Mutating a minibinder against the coatomer alpha subunit

The target, a sequence from the coatomer alpha subunit: RKQSPASKSGLSFHPKRPWILTSLHNGVIQLWDYRMCTLIDKFDEHDGPVRGIDFHKQQPLFVSGGDDYKIKVWNYKLRRCLFTLLGHLDYIRTTFFHHEYPWILSASDDQTIRVWNWQSRTCVL

The starting binder, 89 residues long: MTKQEALLKIMNKIISEYPDEEDYFGFTEEDTAAIRSLAGEADDASAERLESLGMEGNRIPSDKAGELFDLLNDIEDKYQAEAEEAARR

This is the structural model for those sequences.
């Protein structure tokens, strides 16, 4: 996505619906219908900016990674944070789902890249 | 199958099989029995929470699926905390 909102930290487009996830500097994640220009929901459990945001292509999930060192997996149909993945020691700059395996990839200022299995909730690498 | 593996299996089913527009979310008899057993073994409060969700046979109202997920997640956290304490002994 080439258009960047100046006040937002992370961005992801839904694969099928006209929906966008975006995050604010305070760590609130917003789900918008960009065709109707309406706020569908918001998710406010991070303690700091959220820079990594990615929709899962198949499941009603998204993953977020923030300056609070936390990776959170959410279900937007259940409207809940499902669980939190801990282990990074510094700001998380990107998080995304693997296109095929039940993995999340994350990169952090702690100079590591980690792979997590979100079904077992464990760090694989 | 460990308690944690059973919990994760059921929680992942809720995540992956969540019906968009159905009134009820259903489980197999095996999964229903596991849900009841895990809640009862965890503590009385968990068993009471499960009862309050209105499970009818092998199904739960779809709008309660998130609350069931929260319950199962809390139970998993409890077992993980117990395992960590046991490891320190």
């Amino acid at each position: 996505r080439k258009q960047s909102p100046a006040s937002k930290s992370g961005l992801s487009f839904h694969p099928k619906r006209p929906w966008i996830l975006t995050s604010l500097h305070n760590g609130v994640i917003q789900l918008w219908d960009y065709r109707m220009c309406t706020l569908i929901d918001k998710f406010d459990e991070h303690d700091g900016p959220v820079r990594g945001i990615d929709f899962h292509k198949q499941q009603p999930l998204f993953v977020s990674g923030g300056d609070d060192y936390k990776i959170k997996v959410w279900n937007y149909k259940l409207r809940r944070c499902l669980f939190t993945l801990l282990g990074h020691l510094d700001y998380i700059r990107t998080t995304f789902f693997h296109h095929e395996y039940p993995w999340i990839l994350s990169a952090s200022d702690d100079q590591t890249i980690r792979v997590w299995n979100w079904q077992s909730r464990t760090c694989v690498l | 199958m460990t308690k944690q593996e059973a919990l994760l299996k059921i929680m992942n089913k809720i995540i992956s099989e969540y019906p968009d527009e159905e009134d009820y979310f259903g489980f197999t008899e095996e999964d229903t029995a596991a849900i009841r057993s895990l809640a009862g073994e965890a503590d009385d409060a968990s068993a009471e929470r499960l009862e309050s969700l209105g499970m009818e046979g092998n199904r739960i109202p779809s709008d309660k699926a998130g609350e069931l997920f929260d319950l199962l997640n809390d139970i998993e956290d409890k077992y993980q905390a117990e395992a960590e304490e046991a490891a320190r002994r």

The site on the target combines strand residues L61, N75, R80, L82, F83 and R121 with loop residues Q59, P60, K77, L78, Q119 and S120. It offers both hydrophobic side chains and positive charges. The binder faces it with helix 1 (L8, N12, I15, S16), the following loop (Y18, D20) and helix 4 (G66, F69, D70, N73).

All structures and effects on binding described here are computed, not measured. Each step mutates the parent sequence, meaning the best design so far, and is compared with it.

Step 1. Y18->F performs about the same as the parent sequence in silico. In the binder's loop, tyrosine lies against target K77 and L78, while phenylalanine keeps the contact with K77. The two rings differ only by a hydroxyl, which appears to contribute little here. The mutation is not carried forward.

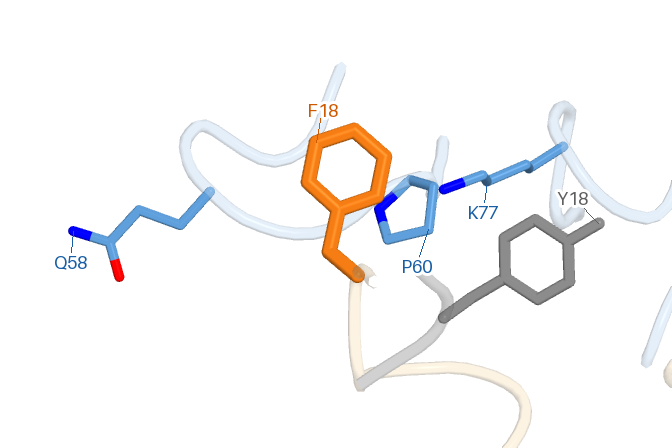
Y18->F near target Q58, P60 and K77, with the old binder laid onto the new pose, the old side chain gray, the new one orange and target residues blue. In every panel, a dashed line is a polar contact in that particular model; the discussion ignores those that don't recur across predictions.

Step 2. D70->M, in helix 4, underperforms in silico. The aspartate rests against target R80 and forms a salt bridge with it, whereas the methionine variant has no reliably predicted pose. A neutral side chain cannot pair with arginine's positive charge, which plausibly accounts for the loss. D70 stays.

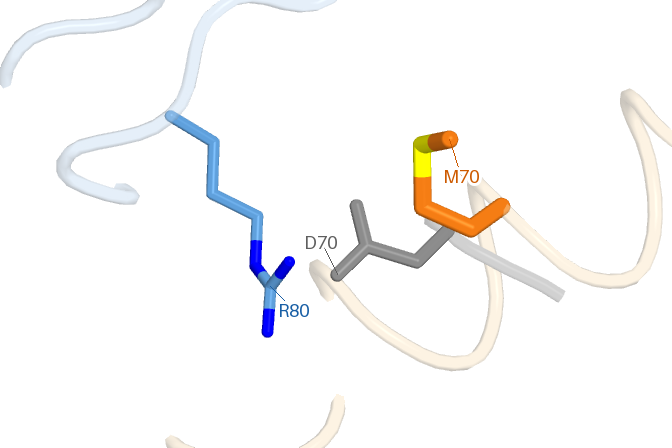
D70->M on the binder, shown with target R80.

Step 3. Together, G66->Q and E67->Q underperform the parent sequence and are dropped. In helix 4, the backbone of G66 hydrogen-bonds to target R80, which E67 only grazes. The double mutant cannot be placed on the target with confidence. A side chain at position 66 might obstruct the close approach that glycine allows, but the two effects cannot be separated.

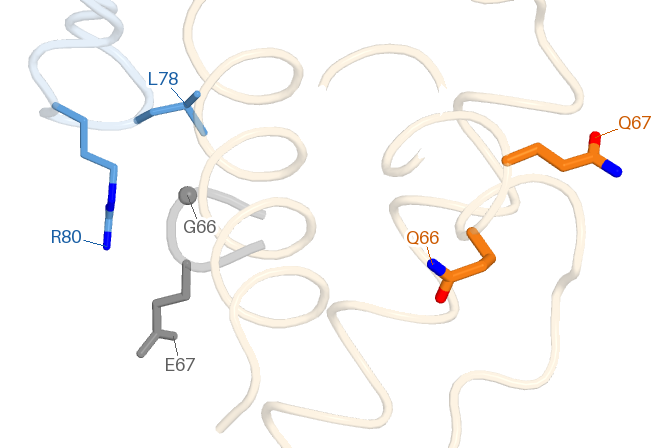
G66->Q and E67->Q near target L78 and R80, with the variant laid onto the parent's pose.

Step 4. With I15->Q in helix 1, the binder underperforms in silico. Isoleucine nestles against target L61 and L82, and no dependable pose emerges for glutamine. The likely problem is that a polar amide gives up favorable interactions with water and gets little back from leucine side chains. I15 is retained.

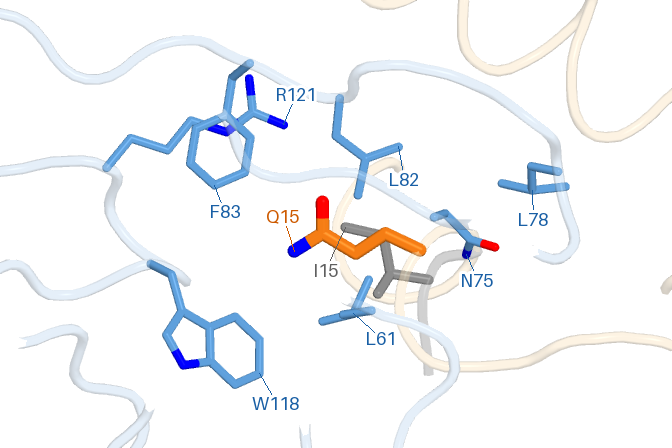
I15->Q among target L61, N75, L78, L82, F83, W118 and R121.

Step 5. P19->D outperforms the parent sequence by a wide margin in silico. The loop proline has no consistent contact with the target, and the aspartate only brushes target K77, while binder D20 loses its salt bridge to that lysine. These contacts do not explain so large a gain. Extra negative charge near a lysine may help, as may freeing the backbone from proline's ring. D19 joins the parent sequence.

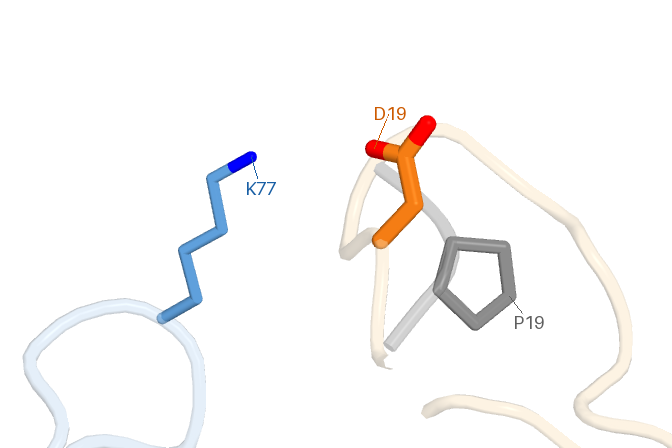
P19->D on the binder, shown with target K77.

Step 6. Next door, D20->V underperforms the new parent sequence by a long way. By now D20 touches target K77 only lightly, and valine makes no lasting contact at all. That small change hardly accounts for the result, though the loop may depend on aspartate for its charge or its shape. D20 stays in place.

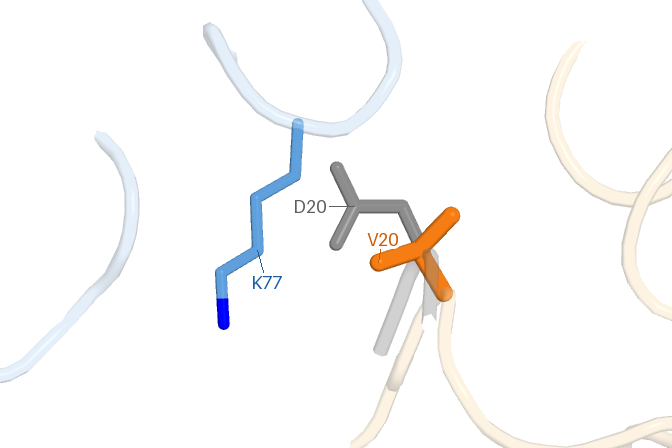
D20->V on the binder, shown with target K77.

Step 7. The combination of Y18->F and F69->Y outperforms in silico. F18 lies against target K77 and L78, as the tyrosine does. In helix 4, Y69 preserves the ring's contact with target L82 and adds hydrogen bonds to the L82 backbone and to target R121. Since Y18->F alone makes no real difference in step 1, albeit in an earlier parent, the new hydroxyl at position 69 is the likelier source of the gain. Both mutations are carried forward.

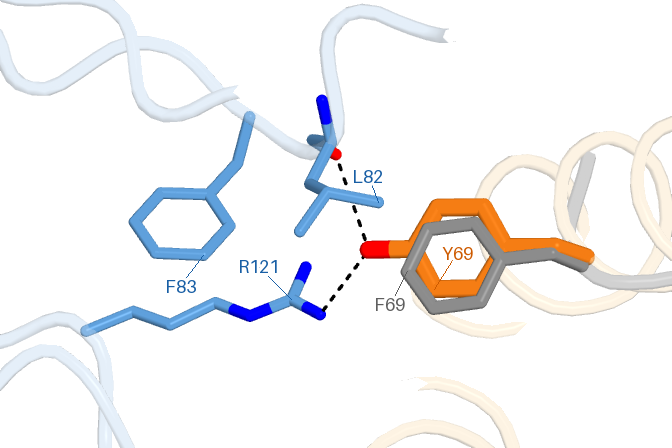
F69->Y alongside target L82, F83 and R121.

Step 8. N12->Y underperforms heavily in silico and is discarded. From helix 1, the asparagine hydrogen-bonds to the backbone of target Q119; with tyrosine, the binder's position becomes uncertain. A backbone partner has little freedom to move, so a short amide probably meets it at a distance and angle that a bulky ring cannot match.

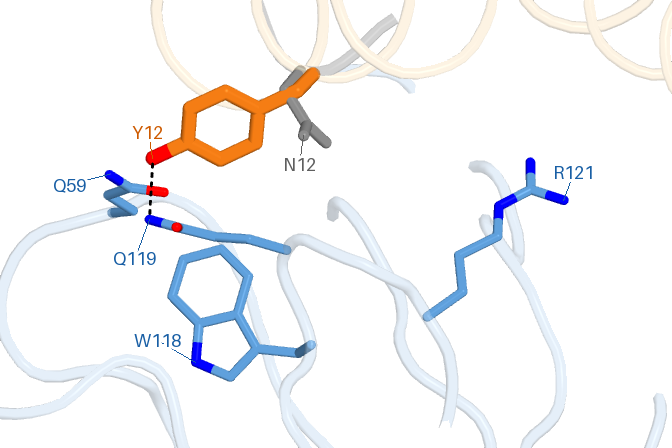
N12->Y near target Q59, W118, Q119 and R121.

Step 9. Paired mutations L8->M and F18->E underperform the parent sequence. In helix 1, L8 sits against target S120 and R121, and methionine keeps only R121. In the loop, the ring's packing against target K77 and L78 gives way to glancing contacts between glutamate and target Q58, P60 and K77. Binder I14, I15 and D20 also lose their packing against target L78, L61 and K77, respectively. The looser fit could explain the result, but neither mutation can be blamed alone, and neither is kept.

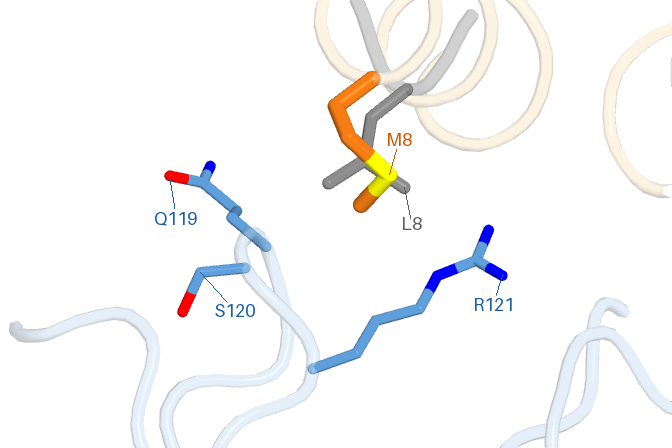
L8->M beside target Q119, S120 and R121.

Step 10. A65->L, in helix 4, underperforms in silico. Alanine scarcely reaches target L78, whereas leucine settles against it, and binder D20 regains its salt bridge to target K77. However, binder I14 loses its own packing against L78, and the I15 backbone loses a hydrogen bond to target N75. The larger side chain seems to win its contact at the expense of helix 1, and A65 remains.

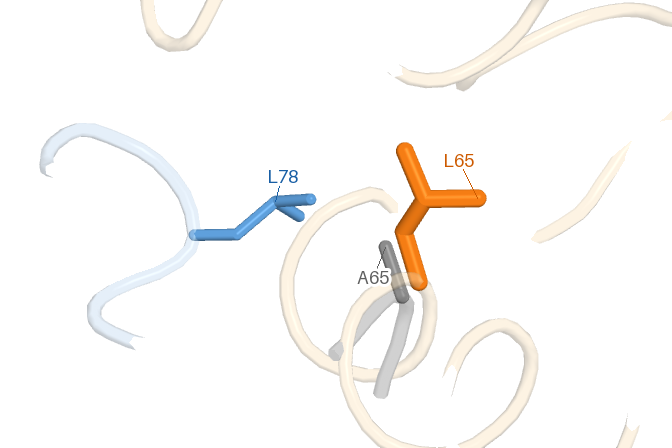
A65->L on the binder, shown with target L78.

Step 11. The I15->E variant greatly underperforms the parent sequence and is set aside. Glutamate keeps the backbone hydrogen bond to target N75 and the contact with target L82, and even forms a salt bridge with target R121. But packing against target L61 disappears, as does the hydrogen bond from binder Y69 to the L82 backbone. Taken with step 4, this suggests that hydrophobic fit at position 15 is worth more than a new charge pair.

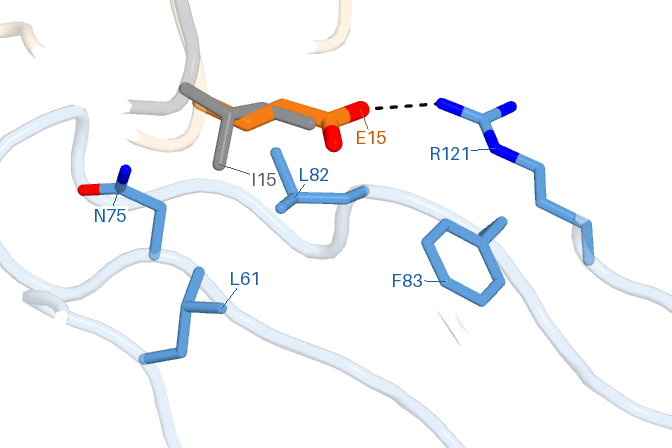
I15->E among target L61, N75, L82, F83 and R121.

Step 12. Combining L8->S with G66->Q gives a binder that underperforms severely in silico. In the parent, L8 leans on target S120 and R121 and the G66 backbone bonds to target R80; the variant has no trustworthy pose to compare. Serine offers less packing surface and glutamine demands more room, so either or both could be responsible. The parent sequence is unchanged.

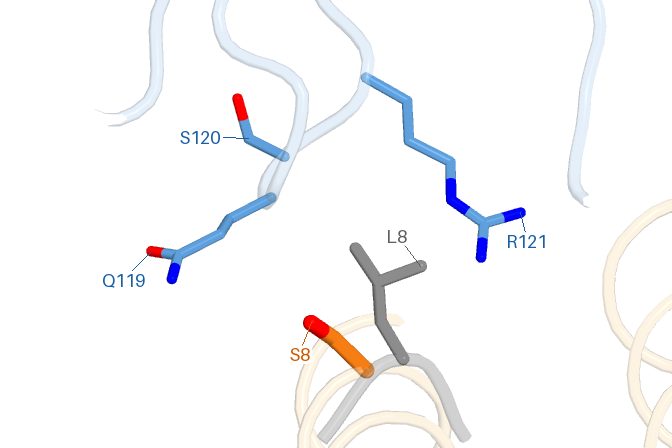
L8->S near target Q119, S120 and R121, with the variant laid onto the parent's pose.

Step 13. F18->A underperforms the parent sequence. Where the ring rests on target K77 and L78, alanine's methyl group hardly reaches them. Packing also lapses between binder I14 and target L78, and between binder D20 and target K77. The ring may therefore help seat its neighbors as well as itself, and F18 stays.

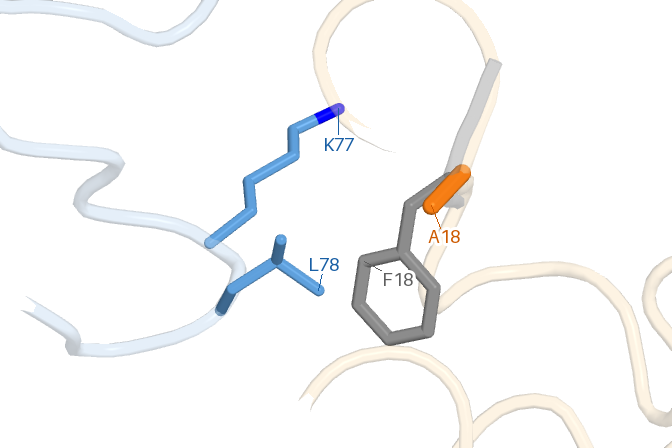
F18->A beside target K77 and L78.

Step 14. F18->S also underperforms in silico and is not kept. Of the ring's contacts with target K77 and L78, serine retains just a faint touch on L78. Binder I14 again loses its packing there, and binder N73 loses its hydrogen bond to target R121. A small polar group appears no more able than alanine to replace the ring's broad surface.

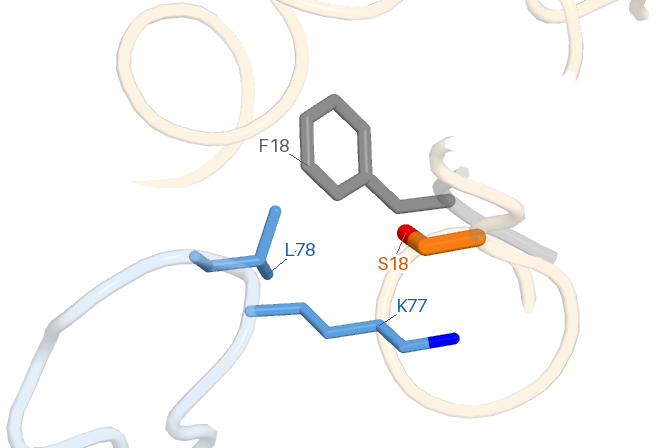
F18->S beside target K77 and L78.

Step 15. With F18->M, the design underperforms by a large margin. Methionine still lies against target K77 and L78, although the hydrogen bond from binder N73 to target R121 is lost. Serine loses that bond too at a smaller cost, so the contacts leave the size of this drop unexplained. Across the variants, position 18 seems to prefer an aromatic ring, and hydrophobicity alone is not enough. F18 is retained.

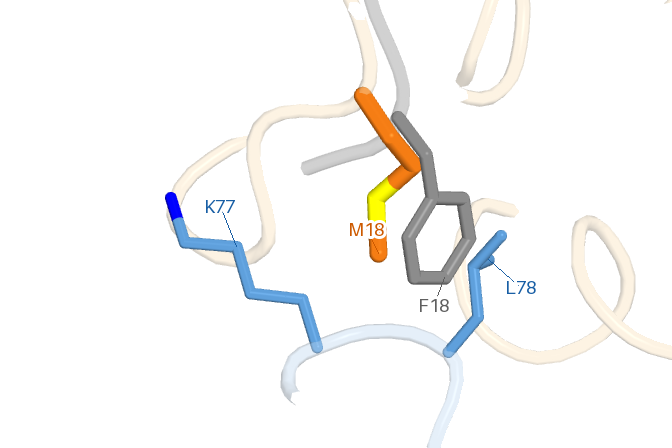
F18->M beside target K77 and L78.

Step 16. E67->I comes out roughly level with the parent sequence in silico. Glutamate and isoleucine alike only skim target R80 from helix 4. Exchanging an acid for a branched hydrocarbon with so little effect suggests that this position is peripheral, despite the positive charge nearby. The parent keeps E67.

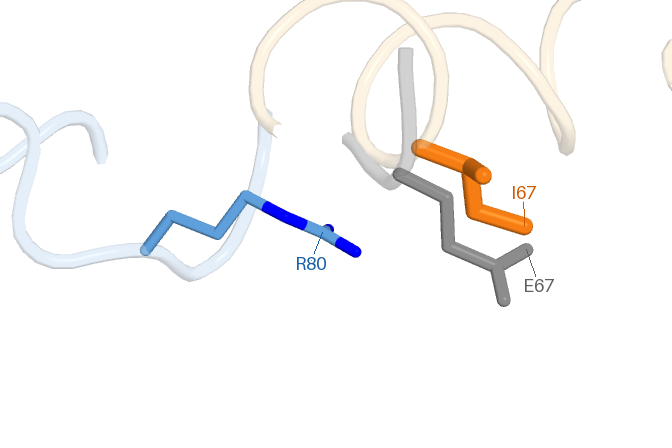
E67->I on the binder, shown with target R80.

Step 17. Made together, N12->G and G66->E underperform sharply in silico. The parent uses N12 to hydrogen-bond to the backbone of target Q119, and the G66 backbone to bond to target R80. No convincing pose is predicted for the variant. Removing the amide and crowding the glycine position are both plausible causes, and this step cannot tell them apart. Both mutations are dropped.

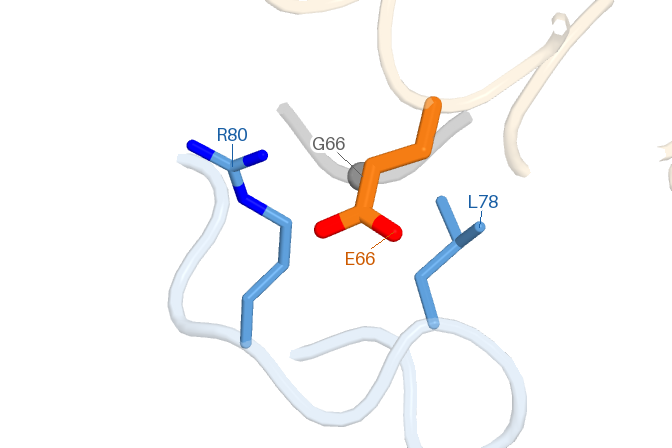
G66->E near target L78 and R80.

Step 18. E76->F, in helix 4, outperforms the parent sequence in silico. Glutamate makes no persistent contact with the target, and phenylalanine just reaches target R121. Aromatic rings can interact favorably with arginine, but so light a touch is not a firm explanation. The mutation is kept.

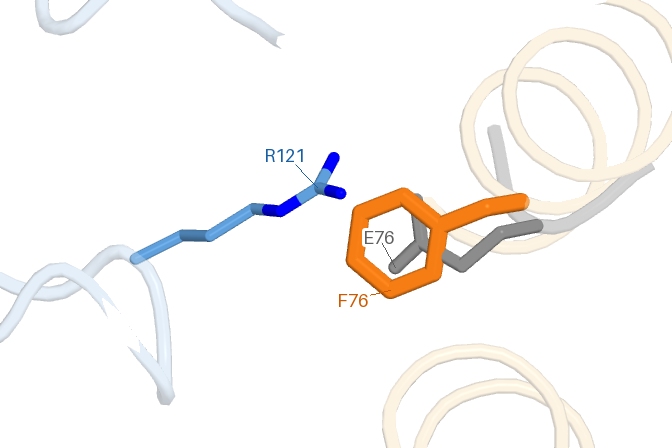
E76->F on the binder, shown with target R121.

The best design overall comes from step 18 and carries Y18->F, P19->D, F69->Y and E76->F. It far outperforms the starting binder in silico, and its interface is predicted with confidence.

Its sequence is: MTKQEALLKIMNKIISEFDDEEDYFGFTEEDTAAIRSLAGEADDASAERLESLGMEGNRIPSDKAGELYDLLNDIFDKYQAEAEEAARR

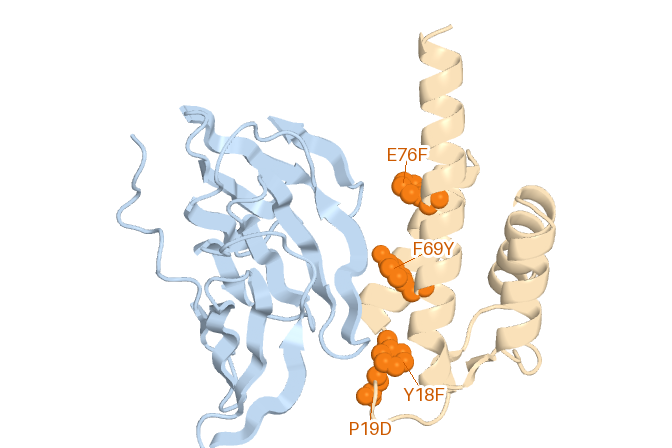
The whole final complex, with the target pale blue, the binder pale orange and the side chains that differ from the start as orange spheres.

What does this target want from a binder? On helix 1, the predictions favor a hydrophobic I15 against target L61 and L82, and the short amide of N12 at the backbone of target Q119. Binder L8 and M11 add packing around target R121, and I14 against target L78, though none of these three is tested alone. In the loop, the predictions favor an aromatic ring at position 18 against target K77 and L78, followed by aspartates at 19 and 20.

On helix 4, the modelled interface holds target R80 through the backbone of G66 and the acidic side chain of D70. Binder Y69 and N73 hydrogen-bond to the target's L82 backbone and R121, and phenylalanine is favored over glutamate at 76 for less obvious reasons.

The predictions argue against a polar or charged residue at binder position 15, a bulky ring at 12, a nonaromatic residue at 18, a larger side chain such as leucine at 65, and hydrophobic replacements for D20 or D70. Glycine is the safer choice at 66, since every variant that replaces it underperforms, although each also carries a second mutation. As steps 10 and 11 suggest, an added contact may not improve predicted binding if it displaces those already in place.